Student: What is the target, and where does the binder sit?

Tutor: It is an archaeal YutG/PgpA domain-containing protein, possibly just one domain of it. The site spans helices and adjoining loops, mixing aromatic, aliphatic and charged side chains. All structures and outcomes here are computed predictions, not measurements.

Student: The target sequence is: MKDIVEVLRDEGITVDDIVATALELYVPHPGVETREKADAVFRRELNIALSDPNLALLIYAGILLEERGRMKMLPNLRGEDYERDLTYLIADEVLGMSIAKYIGGYKGTFEYVRYDKAKPGILSRLGPFMDDVIGGLIGGVSSNMYTRAGFS

The starting design, a 92-residue minibinder, is: SKELEKRLISLLKRAAELAQKIMKVDGDEEQFQRLLEEFDEVMDQILEVLAEMMNDDDPNEAVEEIAMVAQFIILLMMKPVRQKEAEREEQQ

This is the structural model for those sequences.
Amino acid sequence: MKDIVEVLRDEGITVDDIVATALELYVPHPGVETREKADAVFRRELNIALSDPNLALLIYAGILLEERGRMKMLPNLRGEDYERDLTYLIADEVLGMSIAKYIGGYKGTFEYVRYDKAKPGILSRLGPFMDDVIGGLIGGVSSNMYTRAGFS
Amino acid sequence: SKELEKRLISLLKRAAELAQKIMKVDGDEEQFQRLLEEFDEVMDQILEVLAEMMNDDDPNEAVEEIAMVAQFIILLMMKPVRQKEAEREEQQ
């Protein structure tokens, strides 16, 4: 059985890509005063999050939606509209917000917005569902990094 | 806290006004860029207010709900602005 890390890698998204993207907007904080410490703590928290089957299924749902969108096979949506990120289509933001909240609560959703605004690293290159899925993951994990770094 | 909520609402209204103006710009590249810069600055100010609300030592579920709703609103405001920006870049 493939784990979600292997599934993400098959989609061209590595753990290293996720970490590099997160560290572009990392802010020095007690317990993560250096990039090296932030790298270590973020990876620890990322590994914890990706071990959760609920989160793995949410990420997988985004992967499937992205695949079907690229193939113009999403129900109730014109194929061209998928790539245009239309204002009435908010399913991707609901998914990203849900992922961030699941991982880190309202602090996770705050970080998700911060990353979504800047779209560093791979977030600027991912499709509509996956940029929100990975953005939500990074947001949630980053908030846990800050919250749990000072107590470990 | 009430002061932060009032400021948040004011900034959200300003962001919405700027987004509407951005959607209506036709051909005036200088105006478009000025509006984008102003919109980006207002978005940064909103994030600053949200960060301050989360640093409050008085946790309040109502404040958390307001913050999460605001977070979602600004995500949705950025979509049409980015779409417009991408379309104008494609024309160049």

The first mutant has D40R and M78F. Binder Asp40, on helix 2, forms a salt bridge with target Lys117, and Met78, on helix 3, rests against that lysine. Does the pair hurt binding?

Tutor: Yes, predicted binding is far worse, with no reliable placement on the target. Arginine may repel the lysine and phenylalanine may crowd it, but their effects can't be separated.

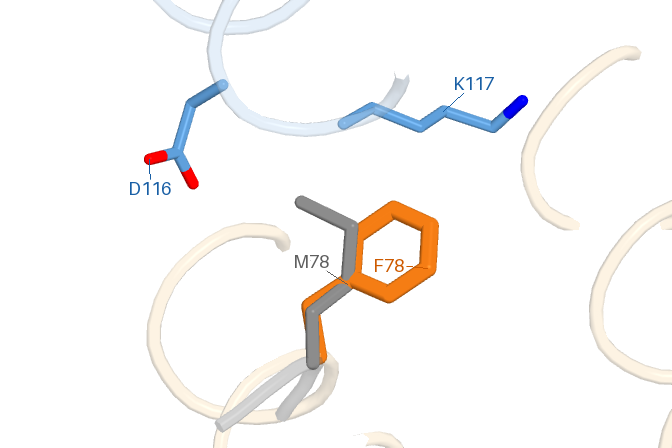
M78F beside target Asp116 and Lys117, with the old side chain gray, the new one orange and target residues blue. Here and below, any dashes link polar atoms that lie close in one sampled model; the text goes by what most predictions agree on, which may be fewer bonds.

Student: Binder Gln71, on helix 3, hydrogen-bonds to target Thr109 and touches Phe110 and Val113. How would you rate Q71S: helps, hurts, or neutral?

Tutor: It hurts badly in the prediction, leaving the binder's position uncertain. Serine is probably too short to keep all those contacts, and this design seems unable to spare them.

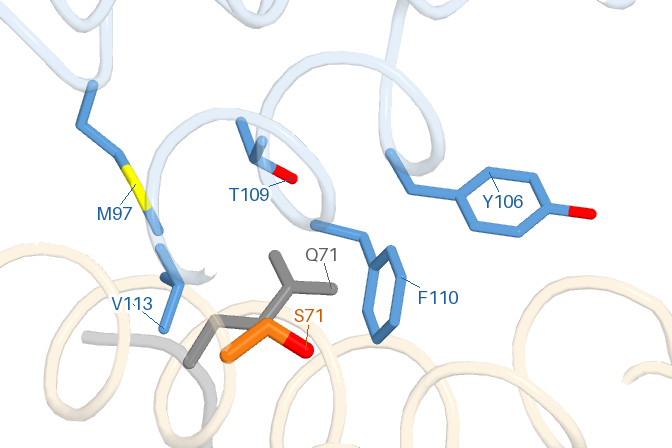
Q71S laid onto the earlier design's pose, near target Thr109, Phe110 and Val113.

Student: Binder Met43, on helix 2, lies against target Lys117. How does M43D alter recognition?

Tutor: Predicted recognition worsens sharply, and no convincing complex emerges. Despite its complementary charge, aspartate probably can't replace methionine's nonpolar contact along the lysine's hydrocarbon stem.

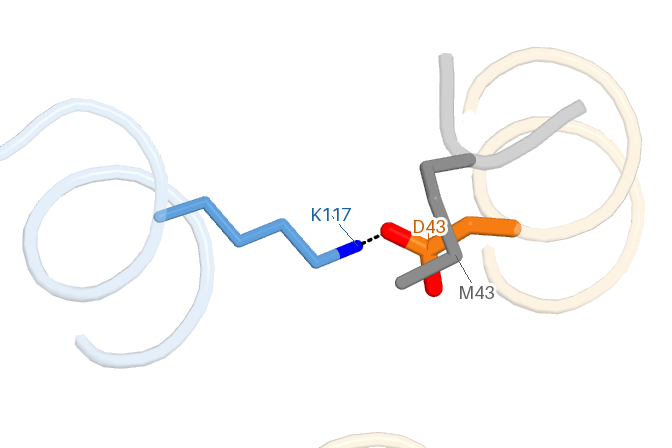
M43D beside target Lys117.

Student: Binder Asp44 also pairs with target Lys117, while Leu75, on helix 3, meets target Tyr112, Val113 and Asp116. Is binding enhanced by D44M with L75Y?

Tutor: No, it is predicted to be greatly diminished, with no dependable docking. Methionine can't form the salt bridge, and tyrosine may be too bulky for leucine's space. Either could be responsible.

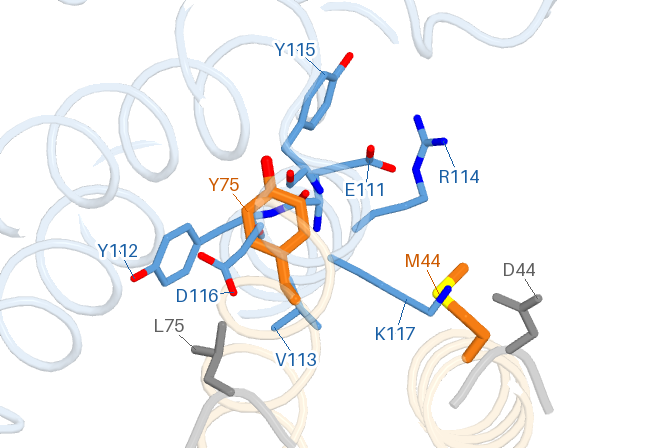
L75Y and D44M laid onto the earlier design's pose, near target Tyr112, Val113, Asp116 and Lys117.

Student: Does swapping that same leucine alone, with L75G, hurt binding?

Tutor: Yes, modelled binding falls steeply, and the binder's placement is unclear. Glycine removes the side chain and tends to loosen helices, so both packing and shape may suffer.

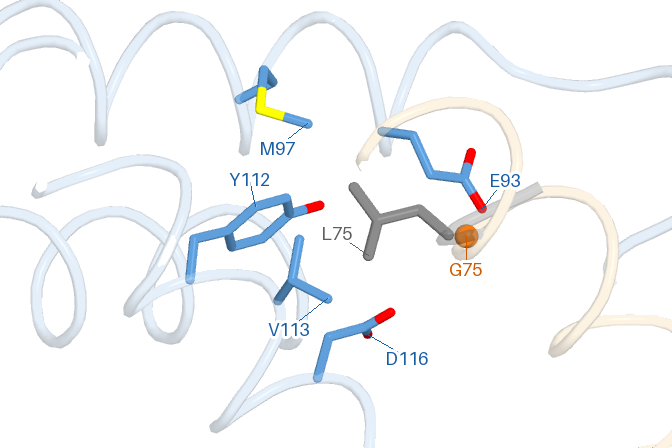
L75G near target Tyr112, Val113 and Asp116.

Student: Binder Met68, on helix 3, touches target Lys101 and Tyr106. How do you rate M68I together with Q71S, which again replaces the glutamine bonded to target Thr109?

Tutor: It hurts predicted binding heavily, giving no trustworthy complex. Q71S did that alone, so we learn only that isoleucine doesn't rescue it.

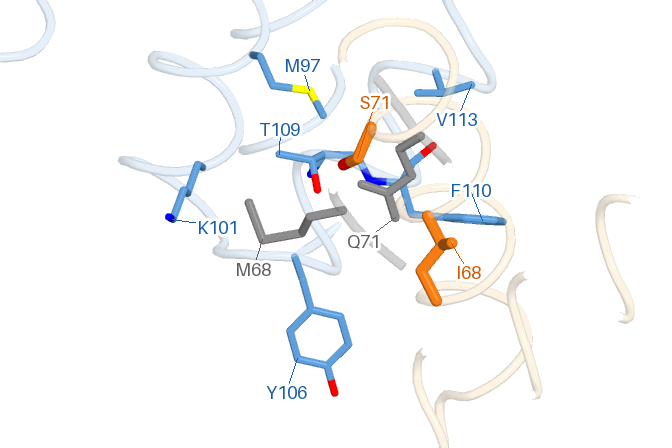
Q71S and M68I laid onto the earlier design's pose, near target Lys101, Tyr106 and Thr109.

Student: How does D40E, at the binder aspartate paired with target Lys117, alter recognition?

Tutor: Computed recognition worsens. Glu40 keeps the salt bridge, but one between binder Glu87 and target Arg84 disappears. The longer side chain might shift the binder, though that link is uncertain. The starting design remains the best so far.

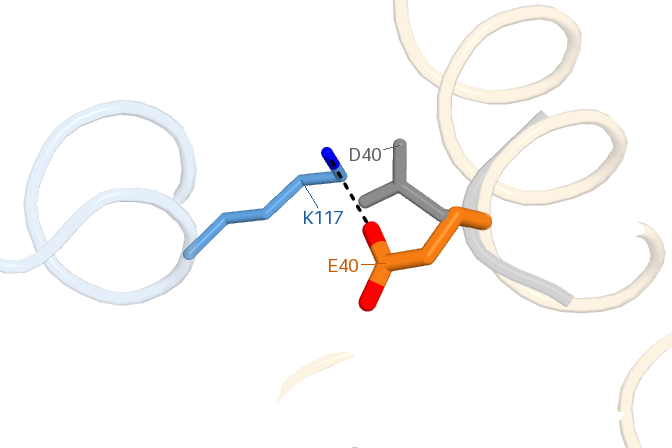
D40E beside target Lys117.

Student: Binder Ala51, on helix 2, touches target Phe110, and binder Glu64, on helix 3, touches target Tyr106. Is binding enhanced by A51Y with E64K?

Tutor: Yes, predicted binding is enhanced, and both swaps carry forward. Each keeps its partner, while binder Asn55 gains a hydrogen bond to target Lys107 and binder Met54 loses contact with it. Tyrosine may cover more of Phe110, and lysine may suit the Tyr106 ring, but neither can be credited alone.

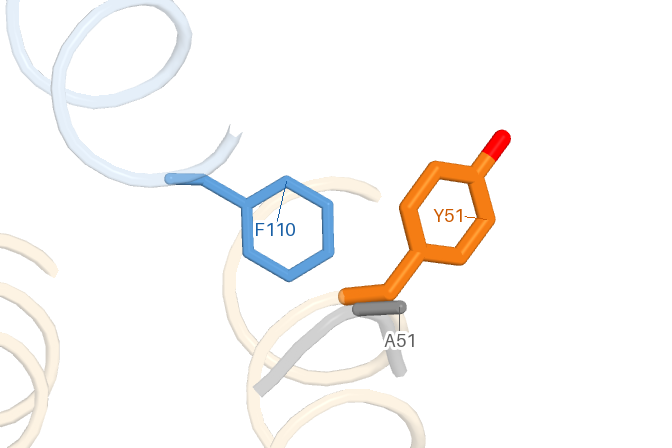
A51Y beside target Phe110.

Student: In that design, binder Leu50, on helix 2, sits against target Phe110, and Pro59, in a binder loop, grazes target Tyr106. Does L50R with P59V hurt binding?

Tutor: Yes, severely in the prediction, which finds no settled arrangement. Burying arginine's charge in a nonpolar contact is probably costly, and losing proline may also loosen the loop.

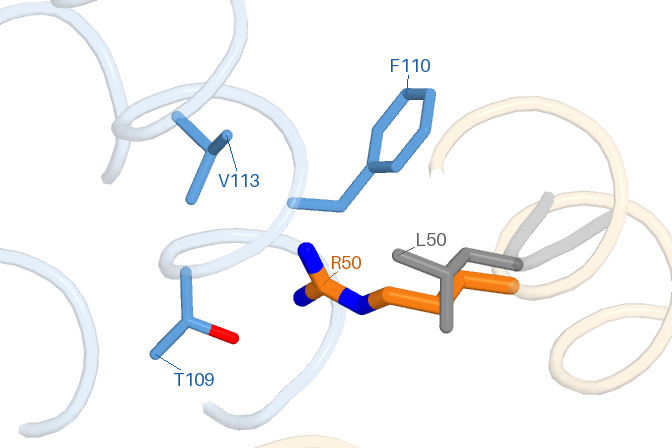
L50R near target Thr109, Phe110 and Val113.

Student: How do you rate L50Y alone, at the same contact with target Phe110?

Tutor: It hurts modelled binding greatly, and the docking becomes unreliable. Tyrosine and arginine are both larger and more polar than leucine, suggesting a snug, nonpolar space.

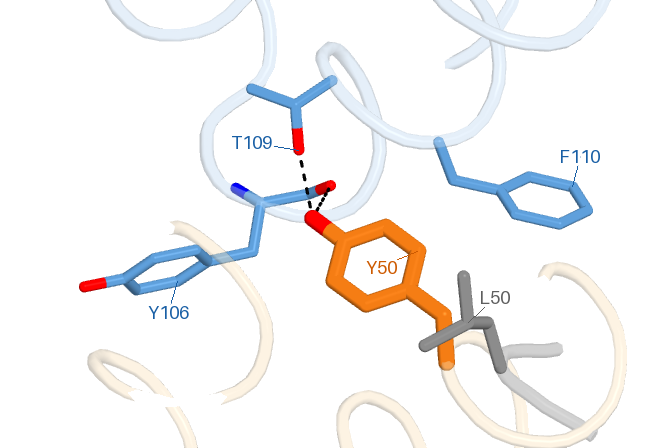
L50Y near target Tyr106, Thr109 and Phe110.

Student: Binder Met54, on helix 2, touches target Tyr106 and Phe110, with a backbone hydrogen bond to Tyr106. How does M54Y alter recognition?

Tutor: Recognition is predicted to be far worse, with no clear bound position. A rigid ring probably can't fit where flexible methionine does.

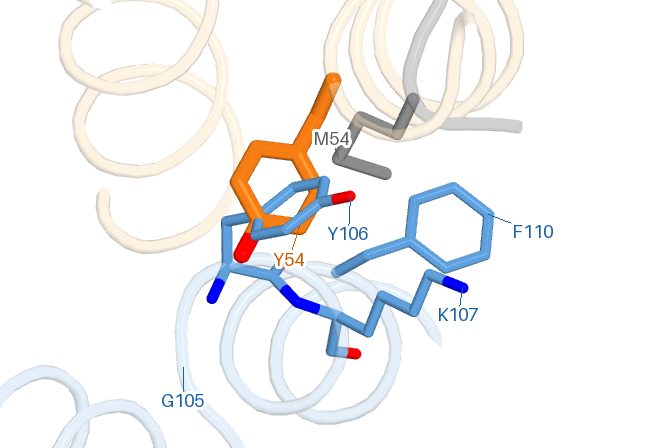
M54Y laid onto the earlier design's pose, near target Tyr106, Lys107 and Phe110.

Student: On binder helix 2, Glu48 has no consistent target contact, and Tyr51 meets target Phe110. Is binding enhanced by E48D with Y51D?

Tutor: No, expected binding is diminished. Asp48 still lacks a steady partner, and Asp51 still touches Phe110. A small, charged group probably suits that ring poorly, although E48D could contribute by weakening the helix.

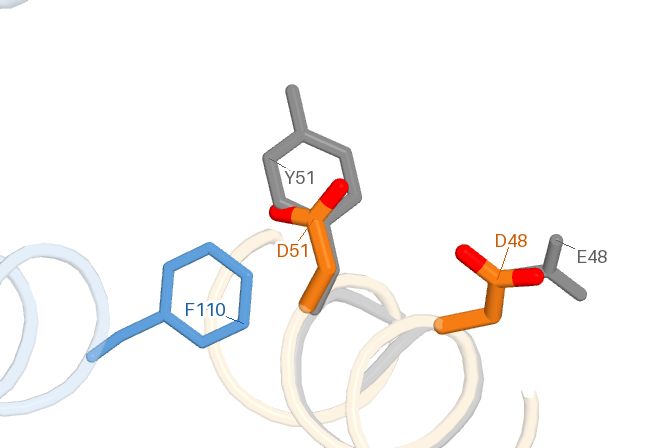
Y51D and E48D with target Phe110.

Student: Binder Ala67, on helix 3, makes no lasting contact with the target. Does A67I hurt binding?

Tutor: No, it is predicted to help, and it joins A51Y and E64K in the best design so far. Ile67 reaches target Tyr106. That added nonpolar contact apparently outweighs the loss of hydrogen bonds from binder Asn55 to target Lys107 and from binder Arg82 to the backbone of target Asp116.

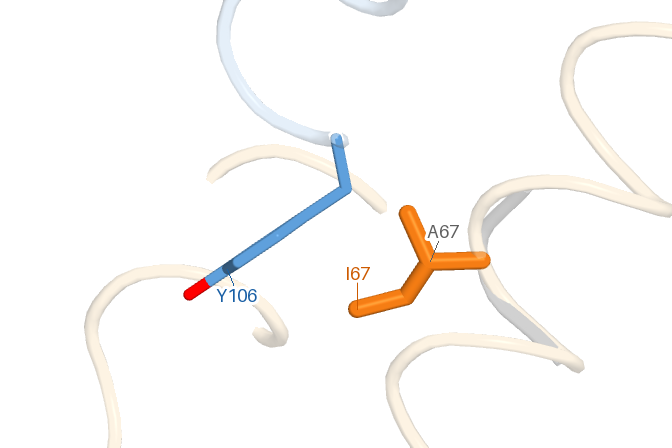
A67I beside target Tyr106.

Student: Binder Pro59 now rests on target Tyr106, while Gln83, on helix 3, only brushes target Arg84 through Thr87. How do you rate P59S with Q83I?

Tutor: About neutral in the prediction, so neither swap is kept. Ile83 settles against target Thr87, but binder Lys79 loses that contact, and Ser59 no longer holds Tyr106. The gain and losses may cancel.

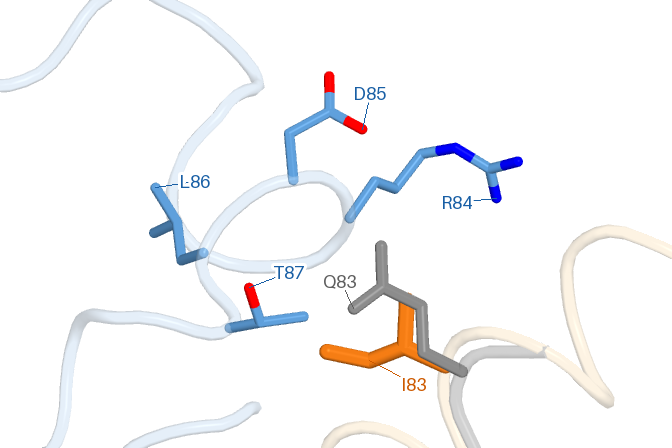
Q83I near target Arg84, Asp85, Leu86 and Thr87.

Student: Binder Leu47, on helix 2, touches target Phe110 and Val113. Binder Arg82, on helix 3, forms a salt bridge with target Asp116 but lies against the similarly charged Lys119. How does L47M with R82E alter recognition?

Tutor: Modelled recognition worsens. Met47 keeps leucine's partners and adds target Arg114, but Glu82 hardly reaches Asp116 or Lys119. Binder Asp40 also loses its salt bridge, and binder Lys79 its hydrogen bond to the backbone of target Leu86. Reversing the charge beside Asp116 is a plausible cause, though it isn't isolated.

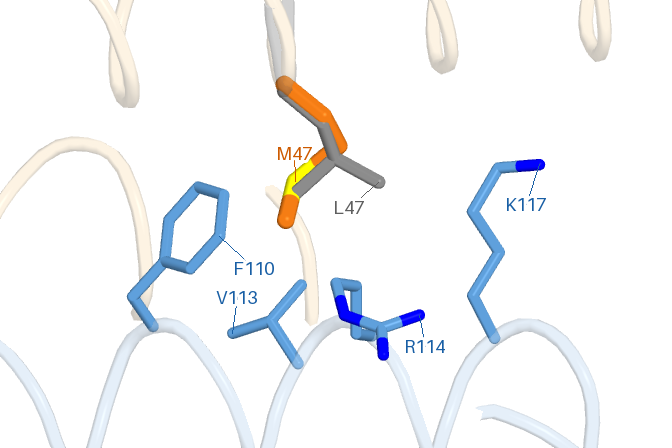
L47M near target Phe110, Val113 and Arg114.

Student: Binder Gln71 now hydrogen-bonds to target Thr109 and the Tyr106 backbone, and touches Phe110 and Val113. Ala86, further along helix 3, has no regular target partner. Is binding enhanced by Q71S with A86R?

Tutor: Yes, predicted binding is enhanced, and both swaps are kept. Ser71 touches only Thr109, and Arg86 finds no steady partner. However, binder Met68 now reaches Thr109, and binder Arg82 regains its hydrogen bond to the backbone of target Asp116.

The contacts don't fully explain why Q71S fares so differently here. The swaps kept earlier may make glutamine dispensable, or Arg86 may contribute indirectly.

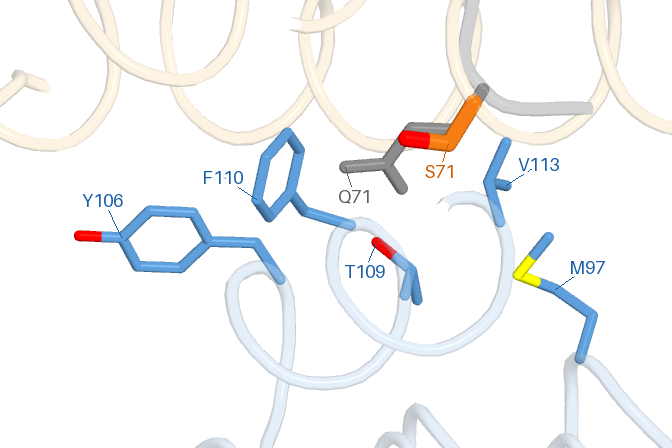
Q71S near target Tyr106, Thr109, Phe110 and Val113.

Student: Which design is best overall?

Tutor: The one carrying A51Y, E64K, A67I, Q71S and A86R. Its predicted binding is far better than the starting design's, and its interface is modelled with confidence. Its sequence is: SKELEKRLISLLKRAAELAQKIMKVDGDEEQFQRLLEEFDEVMDQILEVLYEMMNDDDPNEAVKEIIMVASFIILLMMKPVRQKEREREEQQ

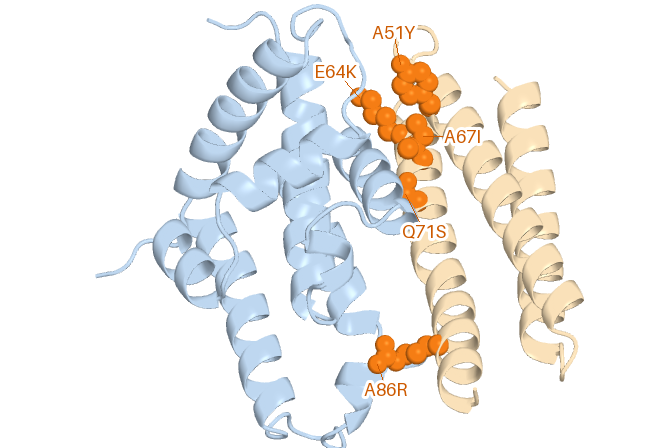
The whole final complex, with the target pale blue, the binder pale orange and side chains that differ from the start as orange spheres.

Student: So what does this target want from a binder?

Tutor: The predictions favor well-fitted, largely nonpolar cover for target Tyr106 and Phe110. Binder Leu47, Leu50, Tyr51 and Met54 surround Phe110, while Met54, Pro59, Lys64, Ile67 and Met68 meet Tyr106. Binder Phe72, Ile74, Leu75 and Leu76 extend the packing along the target helices.

Around that patch, they favor complementary charges. Binder Asp40 and Asp44 pair with target Lys117, flanked by binder Met43 and Met78. Binder Arg82 pairs with target Asp116, and binder Lys79, though never swapped, pairs with target Asp85, Asp92 and Glu93.

They disfavor tyrosine at binder positions 50 and 54, aspartate at 43, glycine at 75 and even glutamate at 40. Paired swaps also cast doubt on arginine at 50, aspartate at 51 and reversed charges at 40 or 82. Position 71 depends on its surroundings: the predictions favor glutamine in the starting design, and accept serine alongside the other retained swaps.